# Side-chain swaps in an antibody against an archaeal MoaF-like protein

The target, a MoaF-like domain-containing protein from Archaea: MRDFVGTTFEHEWTEGAYTGVIYRVEFISDTMLRWTGIAGFAKGRSDIQKYTLQKINDTISQFSWLANDGLSVIITYNFVTMRSFGVISTKTEQHVLRGSLRKLNSQ

The starting antibody Fv: VH: QVQLQESGPGLVKPSETLSLTCAVSGHFGSSNPDWGWIRQPPGRGLEWIGSIDHRGITYTNPSLKSRATISVDTSKNQFSLKLNSVTAADTAVYYCARFSYITPGFDYWGQGTLVTVSS VL: DIQLTQSPSFLSASVGDRVTIICRASQGIYNMLAWYQQKPGKAPKLLIYASSYLLSGVPSRFSGSGSGTEFTLTISSLQPEDFATYYCQQYADNPLTFGQGTKVEIK

Here is the predicted structure of the unmutated complex.
Amino acid sequence: MRDFVGTTFEHEWTEGAYTGVIYRVEFISDTMLRWTGIAGFAKGRSDIQKYTLQKINDTISQFSWLANDGLSVIITYNFVTMRSFGVISTKTEQHVLRGSLRKLNSQ
Amino acid sequence: QVQLQESGPGLVKPSETLSLTCAVSGHFGSSNPDWGWIRQPPGRGLEWIGSIDHRGITYTNPSLKSRATISVDTSKNQFSLKLNSVTAADTAVYYCARFSYITPGFDYWGQGTLVTVSS
Amino acid sequence: DIQLTQSPSFLSASVGDRVTIICRASQGIYNMLAWYQQKPGKAPKLLIYASSYLLSGVPSRFSGSGSGTEFTLTISSLQPEDFATYYCQQYADNPLTFGQGTKVEIK
Repeated sequence: MRDFVGTTFEHEWTEGAYTGVIYRVEFISDTMLRWTGIAGFAKGRSDIQKYTLQKINDTISQFSWLANDGLSVIITYNFVTMRSFGVISTKTEQHVLRGSLRKLNSQ
Repeated sequence: QVQLQESGPGLVKPSETLSLTCAVSGHFGSSNPDWGWIRQPPGRGLEWIGSIDHRGITYTNPSLKSRATISVDTSKNQFSLKLNSVTAADTAVYYCARFSYITPGFDYWGQGTLVTVSS
Repeated sequence: DIQLTQSPSFLSASVGDRVTIICRASQGIYNMLAWYQQKPGKAPKLLIYASSYLLSGVPSRFSGSGSGTEFTLTISSLQPEDFATYYCQQYADNPLTFGQGTKVEIK
């Protein structure tokens, strides 16, 4: 059982094109998450996303998916430093992002 | 790429309902973009009317909330605006546009359609 | 509501001039500001998002800067096709709002 499953995080992008956007990210399972925008242009938006998990080590995990519009999302969490790193790509754009995490109540 | 085209009556009588449809070619059912209506009175600036997402959730300018209804028909790749009880102040060029969350902003626009409210 | 005020409202310039347009927000919006160009009889065209990121295909003479409450659009060497009205637009919170516009006219 993964340590982060059933946990909700507040995830803020602090560097890059999406600076100031905040999500609540709930890890429903090791293949499904729910994100909810709570600040910035994502505010009020929500979706359930199937993702691929790659456990890098005991403290670092990578979450990735392809969206229908050709969007590629790769997000890496460091659960010790509570930092995040993102690469979000389309055919014509790539955004390199850095952020921070705060653990919220489970369930 | 994505193309948007407004359609609807160009002349509407006062107190009646303004009704416009935007046809979208290209990717429509994506969870990424919102679909919006923006208007511009002749010689004036731009006013966001509202937007609708792929789930059918709408976001409407409070100044128009009591009169404006935005809807989506994903089977037809269309979204629509109805504006009730129009007055001469509602005379404007009406644009439909796509709001991208990847490159935040209205990155594709229709050509616009002038709607005149007159007796 | 977040109000955007552009200055100047009108600007007269010659080809080759450096043009600067300011947009001020009534409250902090991070970098959540876009710039549009609109020519008579045409729809607006997105130029810049996230204050300083050029949309693909926009000429490099356009640049943007700023964060928080004050933002600048700069055209480094004005070209004949740049005579237009320019709008800023915030996407930090609903309702989405536009500045009143800056008309750039030939001198």

Antibody residues are marked HC (heavy chain) or LC (light chain) and numbered sequentially along each chain; unmarked residues belong to the target. The site combined loop residues, including A17, Y18, F41 and E93, with strand residues such as R45, L71, I88 and H95.

Nothing was measured in a lab: structures were predicted, and each effect was judged by a computed score. Every round started from the best design so far, called the template.

## Round 1: HC I102F

HC I102, in CDR-H3, made backbone hydrogen bonds to Y18 and H95 and packed against L71. With phenylalanine there, the modelled interaction got stronger, and this design became the template.

The ring preserved those contacts and also reached I88, T90, E93 and H95. It probably filled space that isoleucine had left empty.

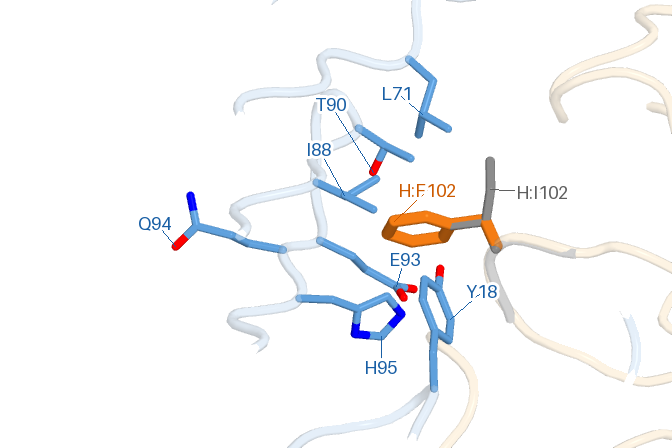
HC I102F near Y18, L71, I88 and H95, with the old side chain gray, the new one orange and target residues blue. Dashes in these pictures mark polar contacts in a single prediction; some don't hold up in repeat predictions, and the text doesn't count them.

## Round 2: HC S30K/LC Y49H

HC S30 had no steady contact, while the framework residue LC Y49 hydrogen-bonded to E93 and lay against H95. The pair was inferior by the score and was dropped.

The lysine only grazed N68, and the histidine grazed A17 and H95. Losing tyrosine's reach may have been the cost, though neither swap was tested alone.

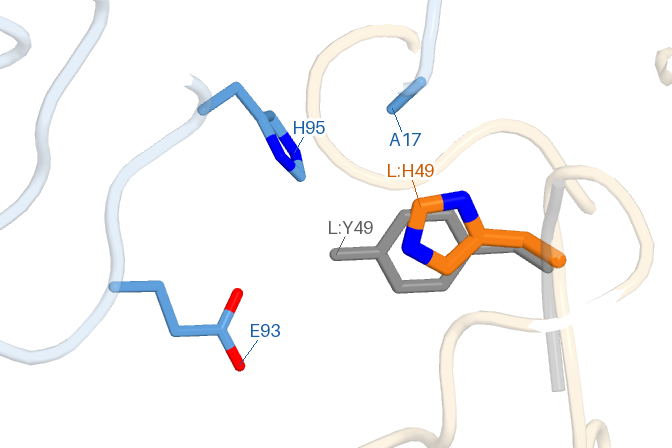
LC Y49H with A17, E93 and H95.

## Round 3: HC P104E/LC A50R

HC P104 rested against Y18 and F41, and LC A50 against A17. The modelled interaction became far weaker, so the template stayed.

No reliable pose emerged. Both swaps put larger, charged side chains at snug, largely nonpolar contacts, and either could have disrupted the fit.

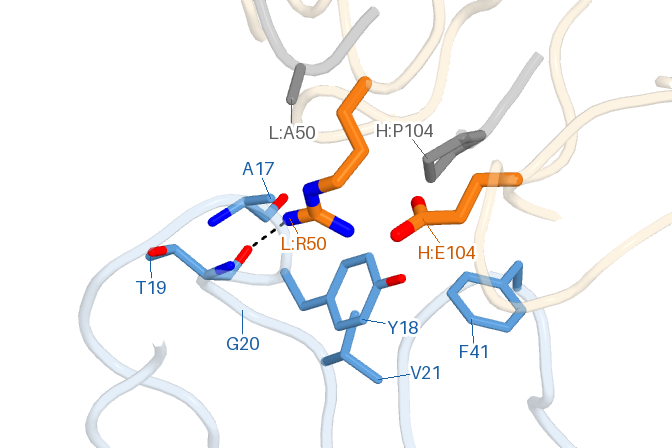
LC A50R/HC P104E with A17, Y18 and F41.

## Round 4: HC I57L

HC I57, in CDR-H2, made no consistent contact with the target. Leucine left the score essentially level and was not kept.

It found no partner either. Nearby, HC R55 moved its hydrogen bond from the backbone of G44 to that of S46, with no apparent consequence.

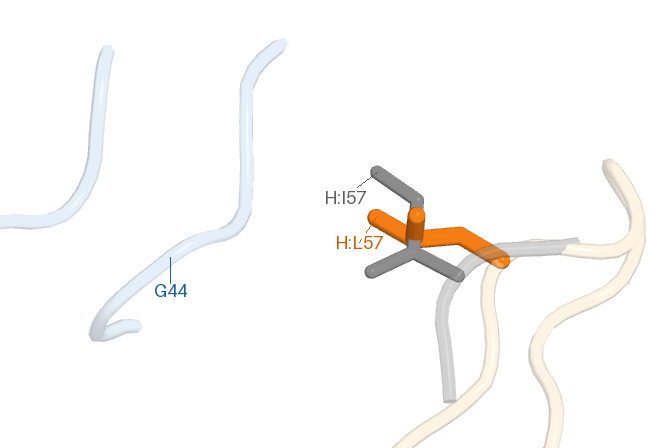
HC I57L with G44.

## Round 5: HC R55T

HC R55 hydrogen-bonded to the G44 backbone and leaned on R45. The modelled interaction was about as strong with threonine, and the template stood.

The shorter side chain lost both contacts, suggesting that they contributed little. A visible hydrogen bond need not be an important one.

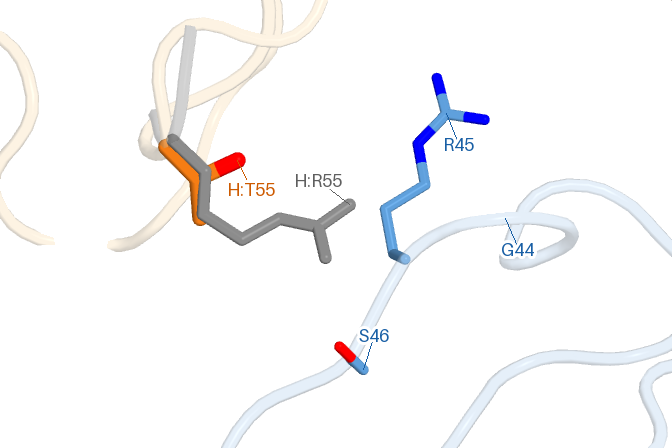
HC R55T with G44, R45 and S46.

## Round 6: LC A92D

LC A92, in CDR-L3, only brushed G40 and F41. Aspartate made no real difference to the score and was set aside.

It brushed the same residues, so this position seemed peripheral enough to tolerate a charge.

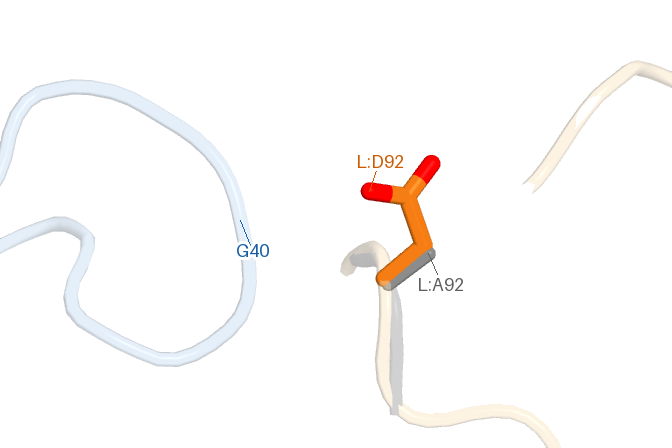
LC A92D with G40.

## Round 7: HC F102W

HC F102 sat among L71, I88, T90, E93 and H95, its backbone bonded to Y18 and H95. Tryptophan was far inferior by the score, and phenylalanine stayed.

The larger ring packed against Y18, L71, V73 and I88, but lost T90, E93 and H95, including the H95 hydrogen bond. It was probably too bulky to sit as phenylalanine had.

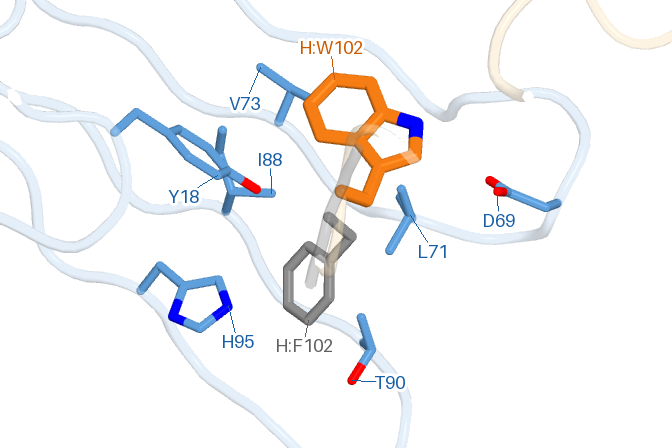
HC F102W with Y18, L71, V73, I88 and H95.

## Round 8: HC R55S/F102I

HC R55 touched G44 and R45, and HC F102 spanned the pocket from L71 to H95. Together these swaps weakened the modelled interaction and were discarded.

Serine made no steady contact. Isoleucine kept the backbone bonds but packed only against L71. Given rounds 1 and 5, the missing ring was the likelier cause.

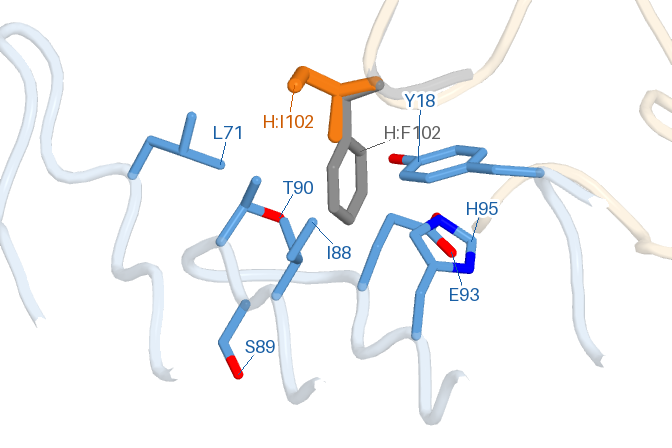
HC F102I with Y18, L71, I88 and H95.

## Round 9: HC Y101F/F102L

HC Y101 packed against F41 and R45 and hydrogen-bonded to R45, while HC F102 occupied its pocket. This design scored as inferior, leaving the template unchanged.

Phenylalanine at HC 101 kept the packing but lacked the hydrogen bond. Leucine at HC 102, like isoleucine, packed only against L71, again suggesting an underfilled pocket, though either swap could have contributed.

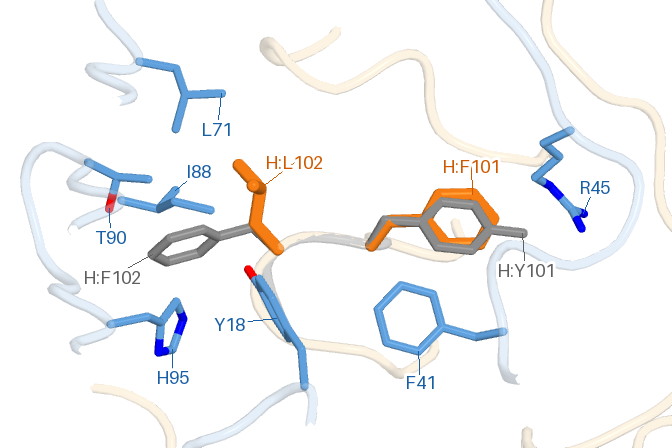
HC F102L/Y101F with Y18, F41, R45 and L71.

## Round 10: HC Y101L/T103I

HC Y101 engaged F41 and R45, whereas HC T103 scarcely reached E93. The modelled interaction got weaker, and neither swap was retained.

Leucine still met F41 and R45, without the hydrogen bond, and isoleucine packed against E93. Tyrosine's ring or hydroxyl may have been missed, or a nonpolar group may have suited the acidic E93 poorly.

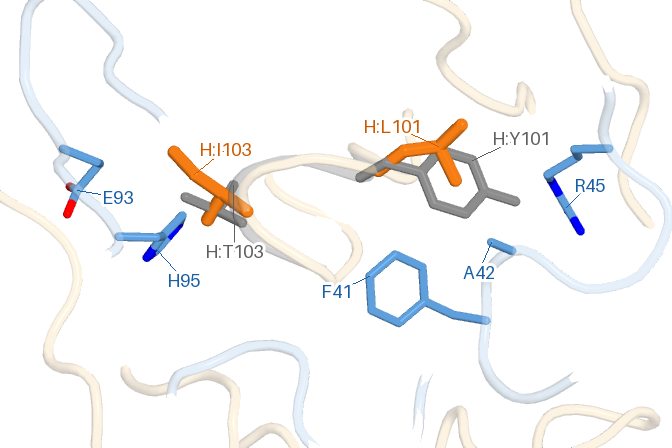
HC Y101L/T103I with F41, R45 and E93.

## Round 11: HC Y59K/LC N94T

HC Y59, in CDR-H2, lay against R45, and LC N94 had no steady partner. The pair proved superior by the score and became the template.

The lysine hydrogen-bonded to the K43 backbone, while the threonine made no lasting contact. R45 exchanged its salt bridge with HC D34 and hydrogen bond with HC Y101 for bonds to the backbones of HC S31 and HC N32. This rearrangement may have helped, but the swaps were not separated.

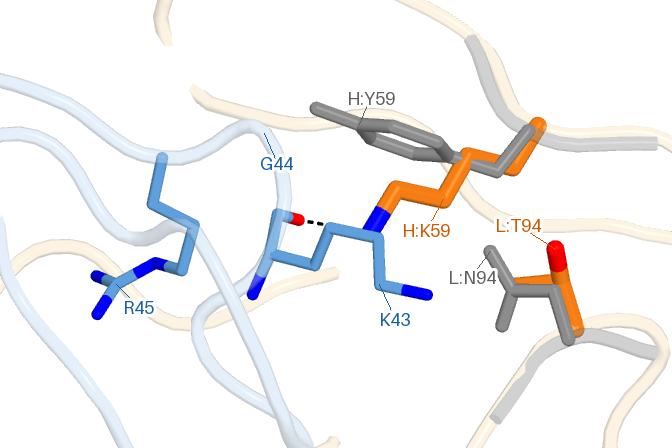
HC Y59K/LC N94T with K43, G44 and R45.

## Round 12: HC I57L

In the new template, HC I57 still lacked a steady contact. Leucine again left the modelled interaction about the same and was not adopted.

It too stayed clear of the target, which probably explained the indifference.

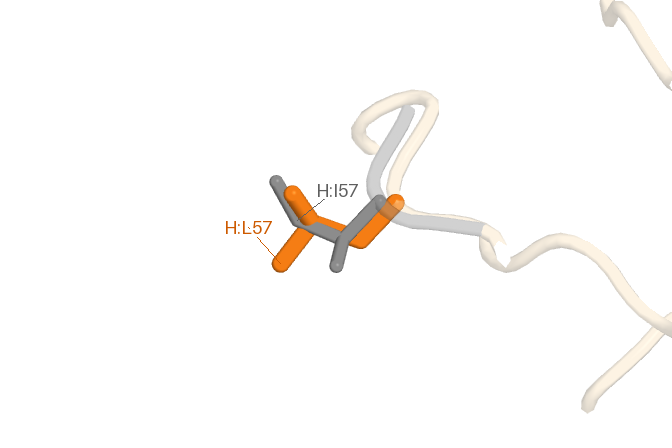
HC I57L, with no target residue close enough to draw.

## Round 13: LC Y91L/A92K

LC Y91 packed against F41, and LC A92 skimmed G40 and F41. The modelled interaction grew stronger, and both swaps entered the template.

Each new side chain made only glancing contact with G40 and F41. The contacts did not explain the gain, and neither swap could be credited alone.

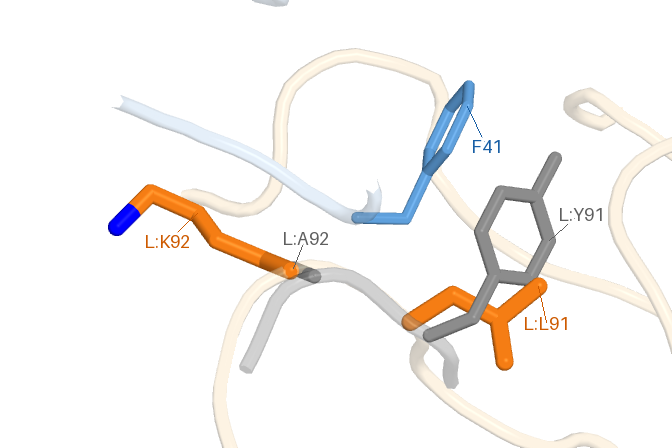
LC Y91L/A92K with F41.

## Round 14: HC R55K/LC L91H

HC R55 bonded to the G44 backbone, and LC L91 lightly touched G40 and F41. By the score the result was inferior, so the template held.

Yet lysine formed a salt bridge with D47 and a hydrogen bond to the S46 backbone, and histidine packed against F41. Added contacts thus did not guarantee improvement. Rings at LC 91 appeared on the poorer side here and in round 13, although both comparisons involved a second swap.

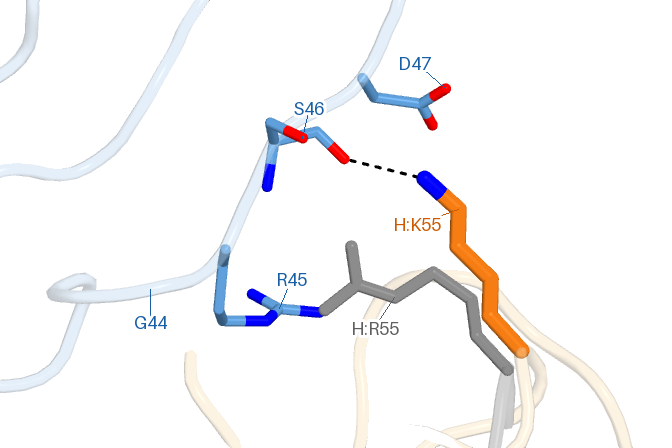
HC R55K with G44, R45, S46 and D47.

## Round 15: LC Y53D

LC Y53, in CDR-L2, packed against A17 and hydrogen-bonded to its backbone. The score hardly moved with aspartate, and tyrosine remained.

Aspartate only skimmed A17, while a backbone hydrogen bond appeared between LC L91 and F41. Either the tyrosine mattered little or the new bond offset its loss.

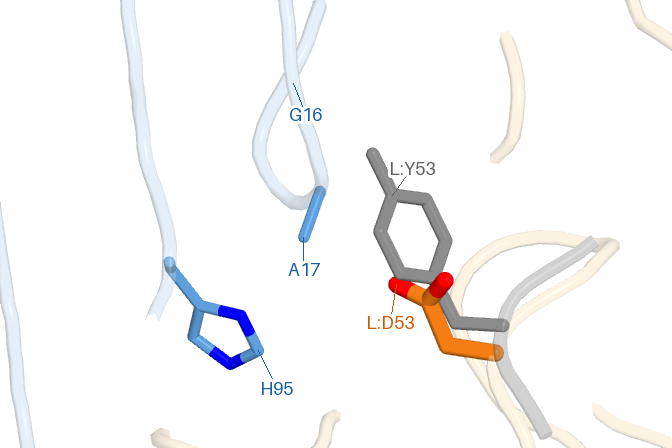
LC Y53D with G16, A17 and H95.

## Round 16: HC P104I

HC P104 nestled against Y18 and F41. Isoleucine made the modelled interaction far weaker and was rejected.

It touched the same residues, so the contacts offered no explanation. Proline restricts the backbone and may have held CDR-H3 in shape, which would also fit the result with glutamate in round 3.

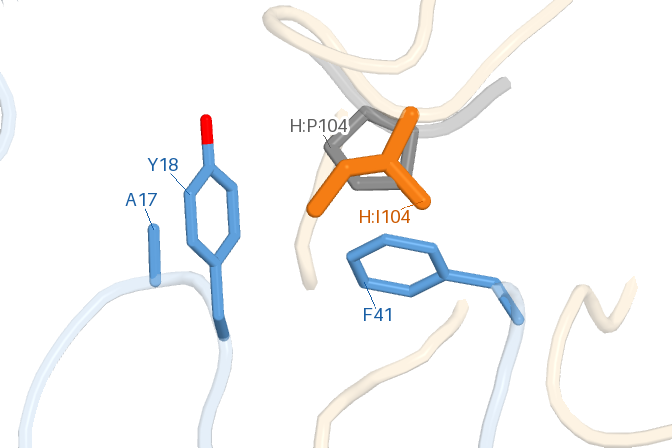
HC P104I with A17, Y18 and F41.

## Round 17: HC S30T/T103P

HC S30 lightly touched D69, as HC T103 did E93. The pair came out inferior by the score and was not kept.

Threonine still grazed D69, and proline grazed Y18 and E93. Although HC D34 regained its salt bridge with R45, HC F102 lost its packing against T90 and E93, and the backbone bond to Y18 passed from it to HC Y101. The added proline may have bent the loop out of position.

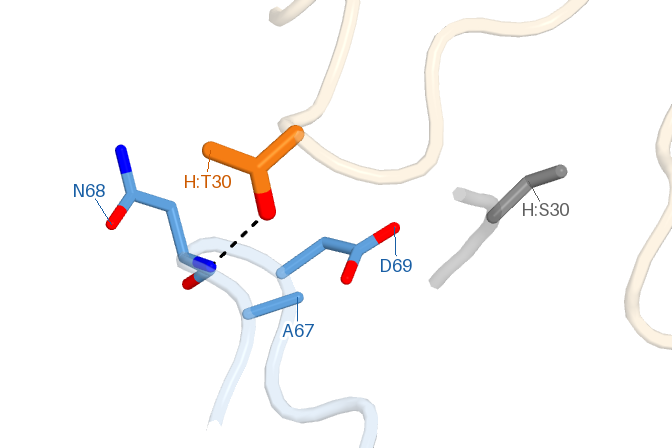
HC S30T with A67, N68 and D69, the old binder laid onto the new pose.

## The final design

The best design was the template from round 13: VH: QVQLQESGPGLVKPSETLSLTCAVSGHFGSSNPDWGWIRQPPGRGLEWIGSIDHRGITKTNPSLKSRATISVDTSKNQFSLKLNSVTAADTAVYYCARFSYFTPGFDYWGQGTLVTVSS VL: DIQLTQSPSFLSASVGDRVTIICRASQGIYNMLAWYQQKPGKAPKLLIYASSYLLSGVPSRFSGSGSGTEFTLTISSLQPEDFATYYCQQLKDTPLTFGQGTKVEIK

It carried HC Y59K/I102F and LC Y91L/A92K/N94T. Its interface was confidently predicted, and its modelled interaction was far stronger than the starting antibody's.

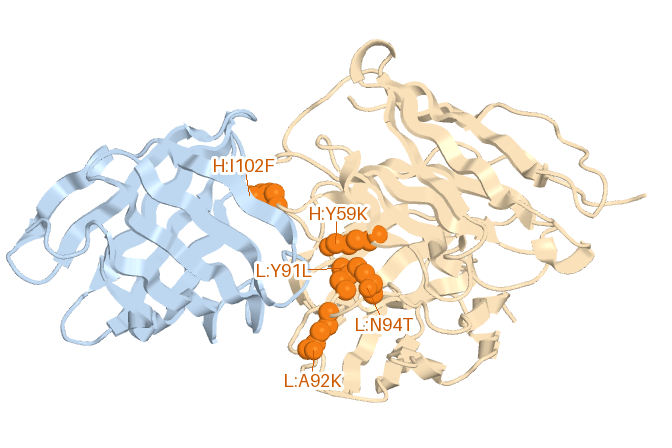
The final complex, with the target pale blue, the binder pale orange and side chains that differ from the start as orange spheres.

## What this target wants

The predictions favored an interface centered on CDR-H3. HC 102 did best as phenylalanine, packed among L71, I88, T90 and H95 with its backbone bonded to Y18 and H95. Aliphatic residues seemed too small there, and tryptophan too large. HC 104 favored proline against Y18 and F41. On weaker evidence from paired swaps, the predictions also favored tyrosine at HC 101 and LC 49, threonine at HC 103 and a small residue at LC 50.

Around that core, lysine at HC 59 with threonine at LC 94, and leucine at LC 91 with lysine at LC 92, were favored as pairs. HC 55, HC 57, LC 53 and LC 92 each tolerated a single swap. The changes to avoid, by these predictions, were replacing HC P104, resizing the ring at HC 102 and, less certainly, putting bulky charges against A17, Y18 and F41.